# Fitting a minibinder to a fungal SUI1 domain

The surface this binder covers is a mixture of strands, loops and neighbouring stretches of helix, with small nonpolar side chains lying among polar and charged ones. It belongs to a SUI1 domain-containing protein from the leotiomyceta fungi, and the sequence shown may be just one domain of that protein.

Target: MSIENLKSHDPFADADEDTGETKQSQDYIHIRIQQRNGRKTLTTVQGLPKKFDQKKILKVIKKKFACNGTIVADTEMGEVIQLQGDQRKDVQEFLTDKKEGLELDAKTIKVHGF

Starting binder: SELPEDLMDRALSAIWDLVEDGMLMVDRVVRAAMRRLRKYVGGDRKLRRELRRFVRKNARIIVRKEKAYLAENQ

The binder has 74 residues and meets the target with its first and third helices. Each design makes one substitution in the incumbent, the best design so far, and is compared with it. All structures and effects on binding are computed rather than measured, so they may be mistaken.

## 1. What does I62D do in the third helix?

The binder's I62 rests against target A66, and this design makes it an aspartate. Predicted affinity falls sharply, and the starting design remains the incumbent.

The variant cannot be placed on the target with confidence, so its contacts are unknown. Alanine's methyl group offers nothing to a carboxylate, which would probably give up water there without gaining a partner.

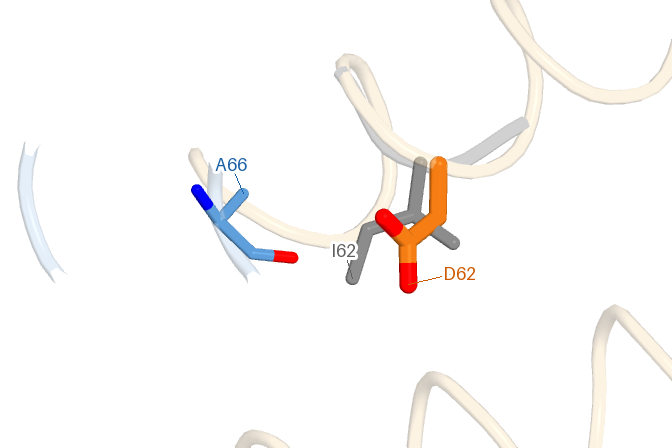
I62D laid onto the earlier design's pose beside target A66, with the old side chain gray, the new one orange and target residues blue. Only one of the repeated predictions is pictured each time, with dashes for its possible hydrogen bonds; a bond that most other predictions lack is treated as absent in the text.

## 2. How does L12D fare in the first helix?

Binder L12 lies against A66 and C67 in a target loop. Replacing it with aspartate is predicted to be strongly deleterious, and the substitution is dropped.

Again no reliable binding arrangement emerges. The leucine covers a small nonpolar patch, and a short, charged side chain is likely a poor cover for it.

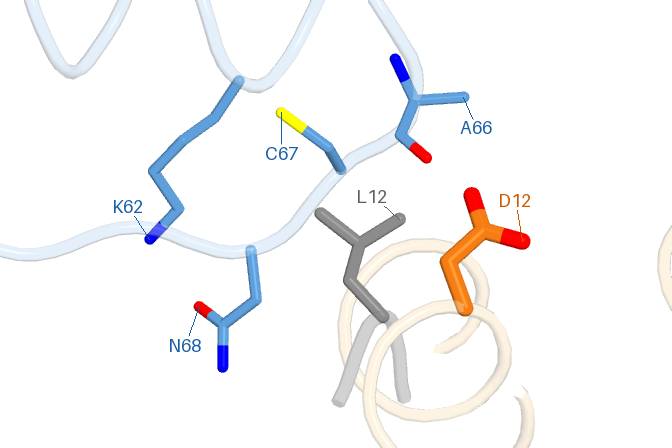
L12D with target K62, A66, C67 and N68.

## 3. What happens with W16H?

The binder's W16 hydrogen-bonds to the backbone of target A66 and spreads its rings over C67, Q84 and G85. With histidine in its place, the modelled interaction gets weaker, so tryptophan stays.

H16 keeps the backbone bond and still touches C67 and Q84, but no longer reaches G85. Binder E20 also loses its hydrogen bonds to target T41. The smaller ring seems to supply the hydrogen-bond donor without filling the site, perhaps letting the helix shift.

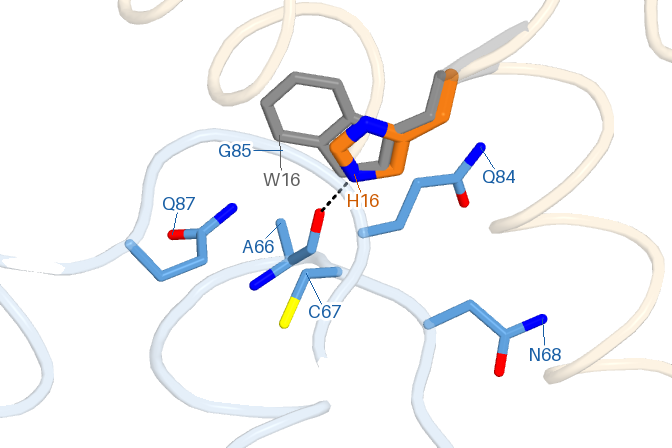
W16H among target A66, C67, N68, Q84, G85 and Q87.

## 4. What is the effect of E5D?

Near the start of the first helix, binder E5 forms a salt bridge with target K59. Aspartate keeps the charge on a side chain one carbon shorter. The change is predicted to be neutral and is not adopted.

D5 only grazes K59. The salt bridge therefore appears to contribute little, as is common for charge pairs at the wet rim of an interface.

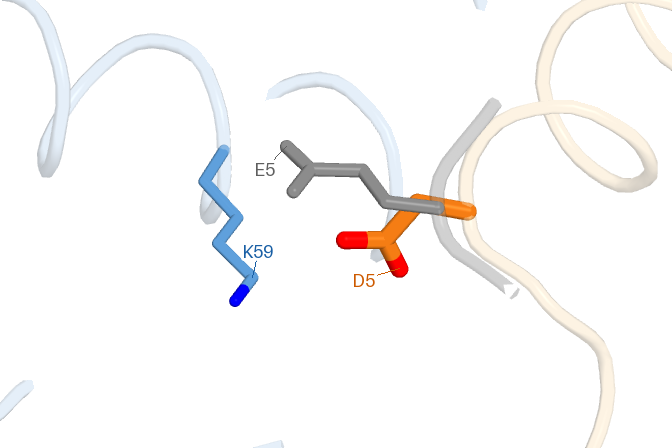
E5D beside target K59.

## 5. How does the interface respond to K65L?

Binder K65, in the third helix, hydrogen-bonds to Q87 and the backbone of F65 on the target, and forms a salt bridge with D90. Leucine here is computed to be highly unfavorable, leaving the incumbent in place.

The prediction settles on no dependable complex. Leucine has neither a charge nor a side-chain donor, so it presumably leaves this cluster of target oxygens without a partner.

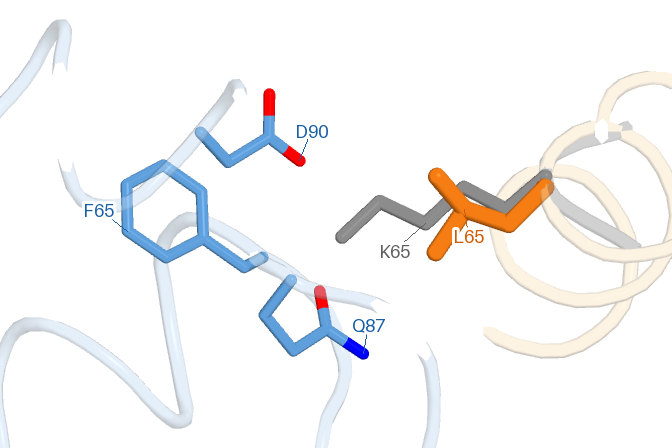
K65L laid onto the earlier design's pose, with target F65, Q87 and D90.

## 6. What comes of Y69E?

One turn further along, binder Y69 lies against target T41, D86 and F114. The design with glutamate at this position is inferior by the score and is set aside.

E69 loses that packing and brings its negative charge near D86. Both the missing aromatic surface and the repulsion could contribute, and this design cannot separate them.

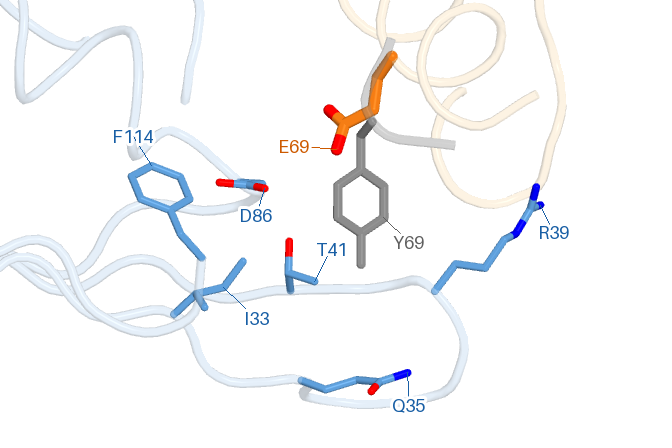
Y69E with target I33, Q35, R39, T41, D86 and F114.

## 7. What does W16R change?

Arginine now replaces the binder tryptophan that bonds to the A66 backbone and covers target C67, Q84 and G85. The modelled interaction gets much weaker, and W16 is retained.

No trustworthy placement is found for the variant. Arginine can donate hydrogen bonds, but it is flexible and charged. Taken with histidine, it suggests that a donor is not enough without a broad, rigid ring.

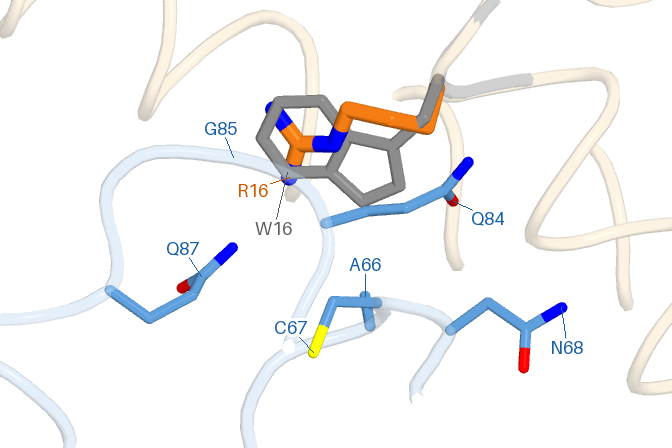
W16R among target A66, C67, N68, Q84, G85 and Q87.

## 8. How does G22V play out in a loop?

Binder G22 sits just beyond the first helix and only brushes target R39. Predicted affinity holds about level with valine, and the incumbent keeps its glycine.

V22 finds no lasting partner on the target. Nearby, binder E20 loses a hydrogen bond to the T41 side chain, and binder D21 loses its salt bridge with K40. These contacts may be individually dispensable, or their loss may be offset in some unseen way.

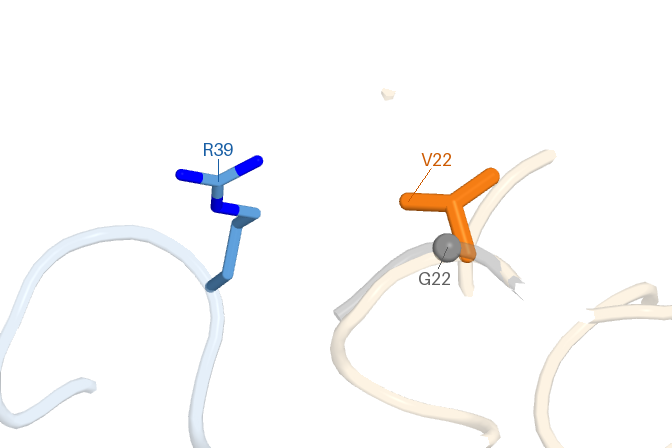
G22V near target R39.

## 9. Where does L12Q lead?

This design exchanges the binder leucine over target A66 and C67 for glutamine, which is polar but uncharged. Predicted affinity falls, though less than with aspartate, and leucine stays.

Q12 hydrogen-bonds to the backbone of target K62 but gives up the packing against the loop. The new bond apparently does not repay that loss. Both substitutions point to a preference for nonpolar contact here.

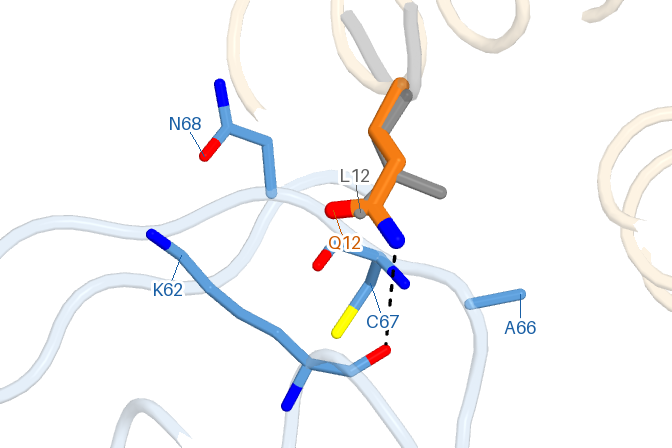
L12Q with target K62, A66, C67 and N68.

## 10. What is the result of W16F?

Phenylalanine offers another aromatic ring in place of binder W16, with its bond to the target's A66 backbone and its contact with C67, Q84 and G85. By the score the design is far inferior, and it is discarded.

Its position on the target is too uncertain to read contacts from. Phenylalanine lacks the ring NH that tryptophan and histidine share, which may explain why it fares worse than histidine. Of the residues tried, only tryptophan combines that donor with a wide ring system.

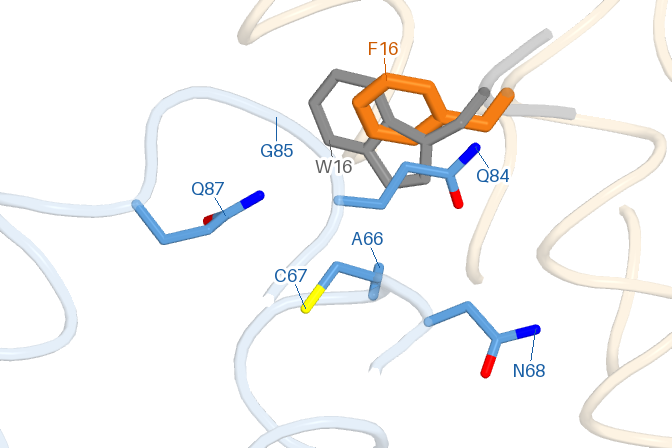
W16F among target A66, C67, N68, Q84, G85 and Q87.

## 11. What follows from K65V?

Valine takes the place of the binder lysine that engages target Q87, D90 and the F65 backbone. The predicted effect is severely deleterious, so K65 remains.

As with leucine, no convincing complex forms in the model. Two nonpolar side chains of different sizes give the same result, suggesting that the site depends on lysine's long reach and charged tip.

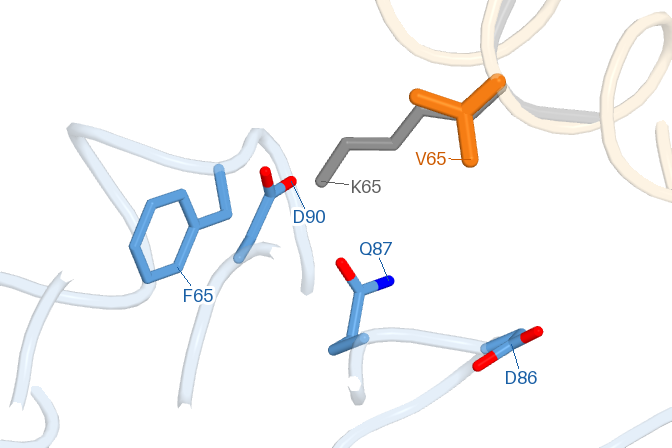
K65V laid onto the earlier design's pose, with target F65, D86, Q87 and D90.

## 12. What does E2Q do at the amino terminus?

Binder E2 lies in the opening loop and makes no consistent contact with the target. Removing its charge with glutamine leaves the modelled interaction essentially unchanged, and the substitution is not kept.

Q2 is just as detached. A residue that mostly faces water probably has little influence on this interface.

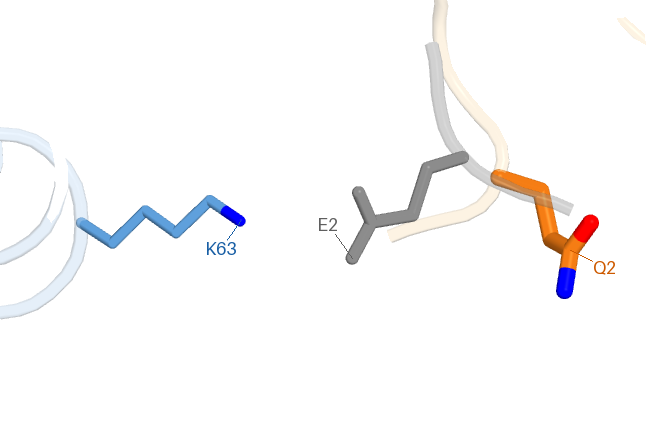
E2Q with target K63.

## 13. How does E66R affect the complex?

Binder E66, in the third helix, has no regular target partner, and arginine reverses its charge. Predicted affinity rises, making this design the new incumbent.

R66 hydrogen-bonds to the backbone of target R39. Elsewhere, binder D21 gains a salt bridge with R39, and binder D9 settles against target N68. Arginine's length likely lets it reach a backbone carbonyl, to which glutamate cannot donate a bond, although the other new contacts may share the credit.

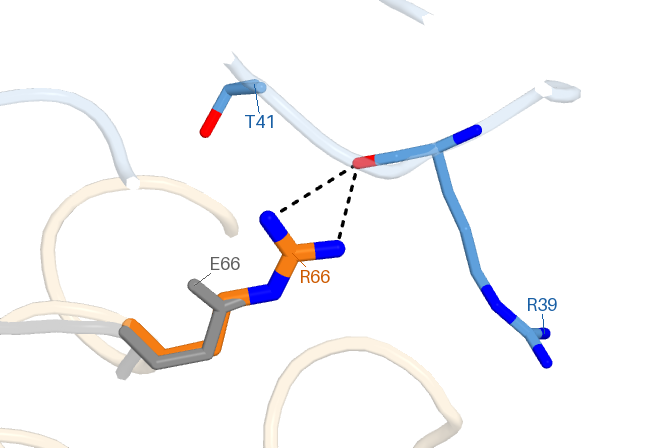
E66R with target R39 and T41.

## 14. What happens when S13D is added?

In the incumbent, which now carries R66, binder S13 hydrogen-bonds to target N68. Aspartate here is computed to be favorable and is carried forward.

D13 keeps the bond to N68 and adds one to Q84. Its carboxylate can accept hydrogen bonds from both amides, which plausibly ties the helix to the target's loop and strand together. Binder Y69 also gains contact with I33 and a hydrogen bond to Q35, while binder E72 comes close to the similarly charged D86 of the target.

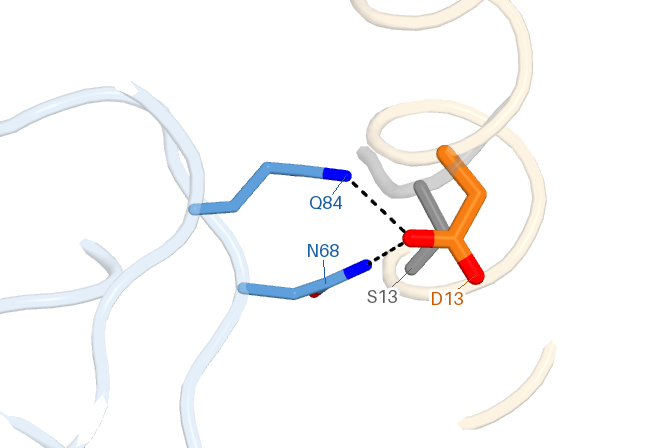
S13D with target N68 and Q84.

## 15. What difference does I62L make?

With R66 and D13 in place, the binder isoleucine against target A66 becomes its isomer, leucine. Predicted affinity drops steeply, and the incumbent keeps I62.

L62 makes only glancing contact with A66. Binder E20 loses its hydrogen bonds to T41, and Y69 loses contact with I33. Since both aspartate and leucine do badly, shape seems to matter as well as nonpolar character. Isoleucine branches closer to the backbone, and that fit may help seat the whole binder.

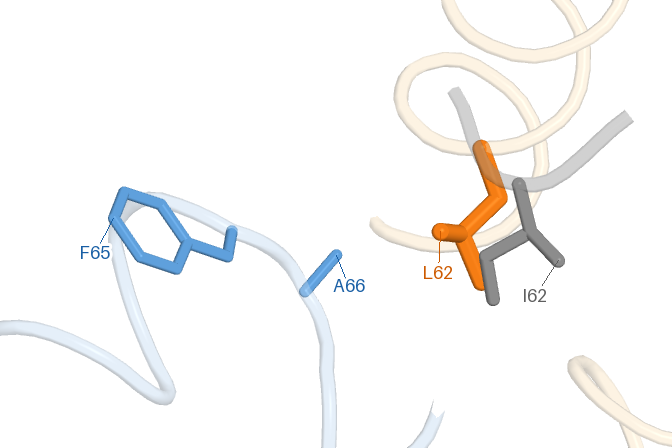
I62L with target F65 and A66.

## 16. How does the reverse exchange, L12I, turn out?

In the incumbent, binder L12 touches target A66, C67 and N68. With isoleucine the modelled interaction gets stronger, and this design takes over as incumbent.

I12 touches the same residues, so the contacts do not explain the gain. It preserves the nonpolar character that aspartate and glutamine lack, and its branching may simply fit the loop more closely.

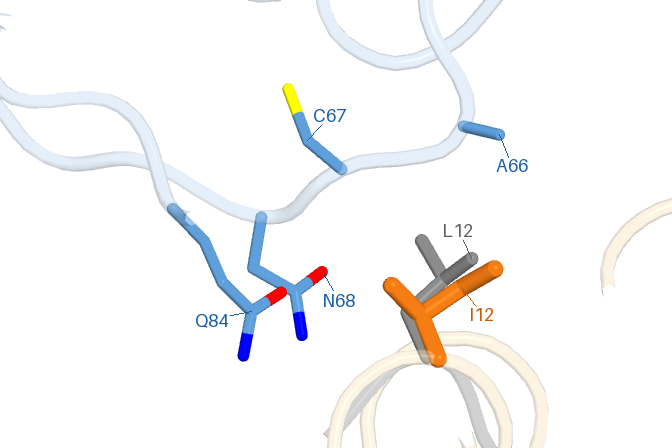
L12I with target A66, C67, N68 and Q84.

## 17. What about I12V?

Valine shortens binder I12, which lies against target A66, C67 and N68, by one carbon. The substitution is predicted to be neutral, so isoleucine stays.

V12 keeps C67 and N68 but no longer reaches A66. A nonpolar side chain branched near the backbone seems to matter more here than that extra reach.

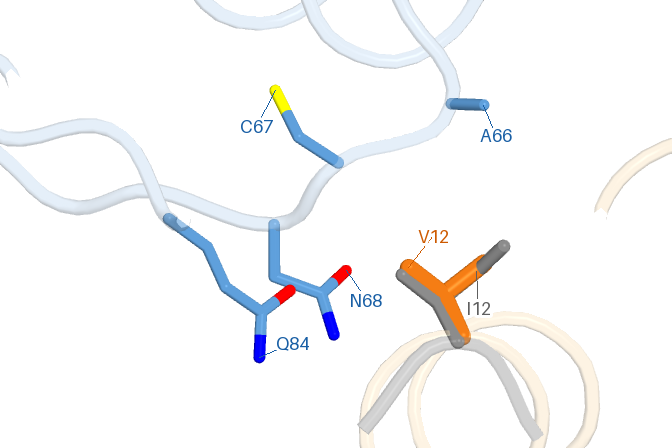
I12V with target A66, C67, N68 and Q84.

## 18. What does D13T bring?

Binder D13 hydrogen-bonds to target N68 and Q84, and threonine replaces its carboxylate with a hydroxyl and a methyl group. The change is computed to be unfavorable, and aspartate is retained.

T13 bonds only to N68, as serine does. Both hydroxyl residues trail aspartate, which supports the idea that the link to Q84, or the charge that comes with it, is useful.

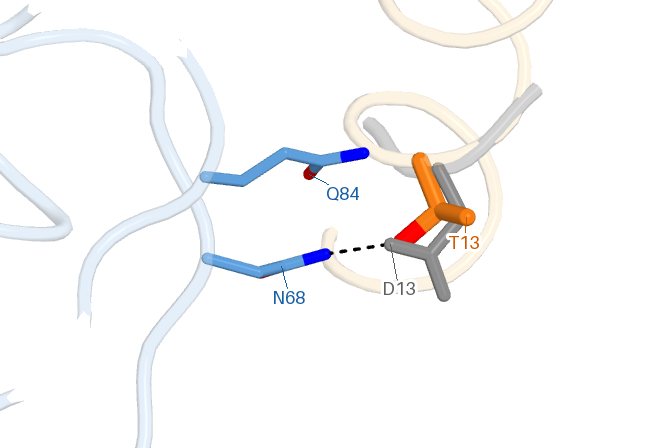
D13T with target N68 and Q84.

## What this target wants from a binder

The best design overall is design 16, which carries E66R, S13D and L12I. It is far superior to the starting design by the score, and its interface is modelled with confidence.

Final binder: SELPEDLMDRAIDAIWDLVEDGMLMVDRVVRAAMRRLRKYVGGDRKLRRELRRFVRKNARIIVRKRKAYLAENQ

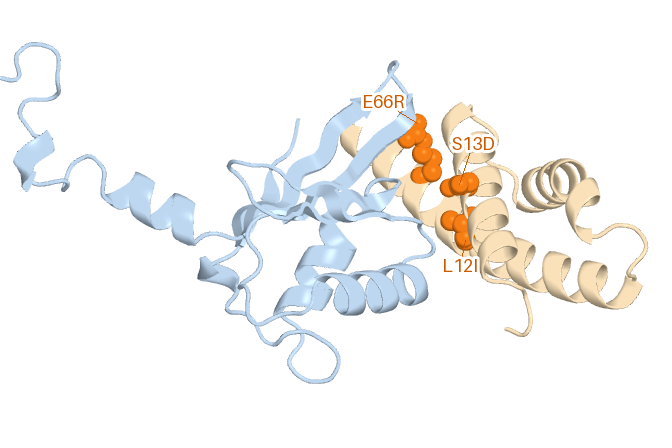
The whole final complex, with the target pale blue, the binder pale orange and the side chains that differ from the start as orange spheres.

The predictions favor close nonpolar cover of the target loop around A66 and C67. On the binder, that means isoleucine or valine at 12, isoleucine at 62, and tryptophan at 16, whose broad ring also donates a hydrogen bond to the A66 backbone.

Around this core, they favor polar groups with well-placed partners: K65 for target Q87, D90 and the F65 backbone, D13 for N68 and Q84, and R66 for the R39 backbone. Binder Y69 adds aromatic contact with target I33, T41, D86 and F114. Positions 2, 5 and 22 tolerate the substitutions tried.

The changes to avoid, as modelled, are polar or charged side chains at 12, aspartate or even leucine at 62, histidine, arginine or phenylalanine at 16, nonpolar replacements for K65, and a negative charge at 69 beside the target's D86.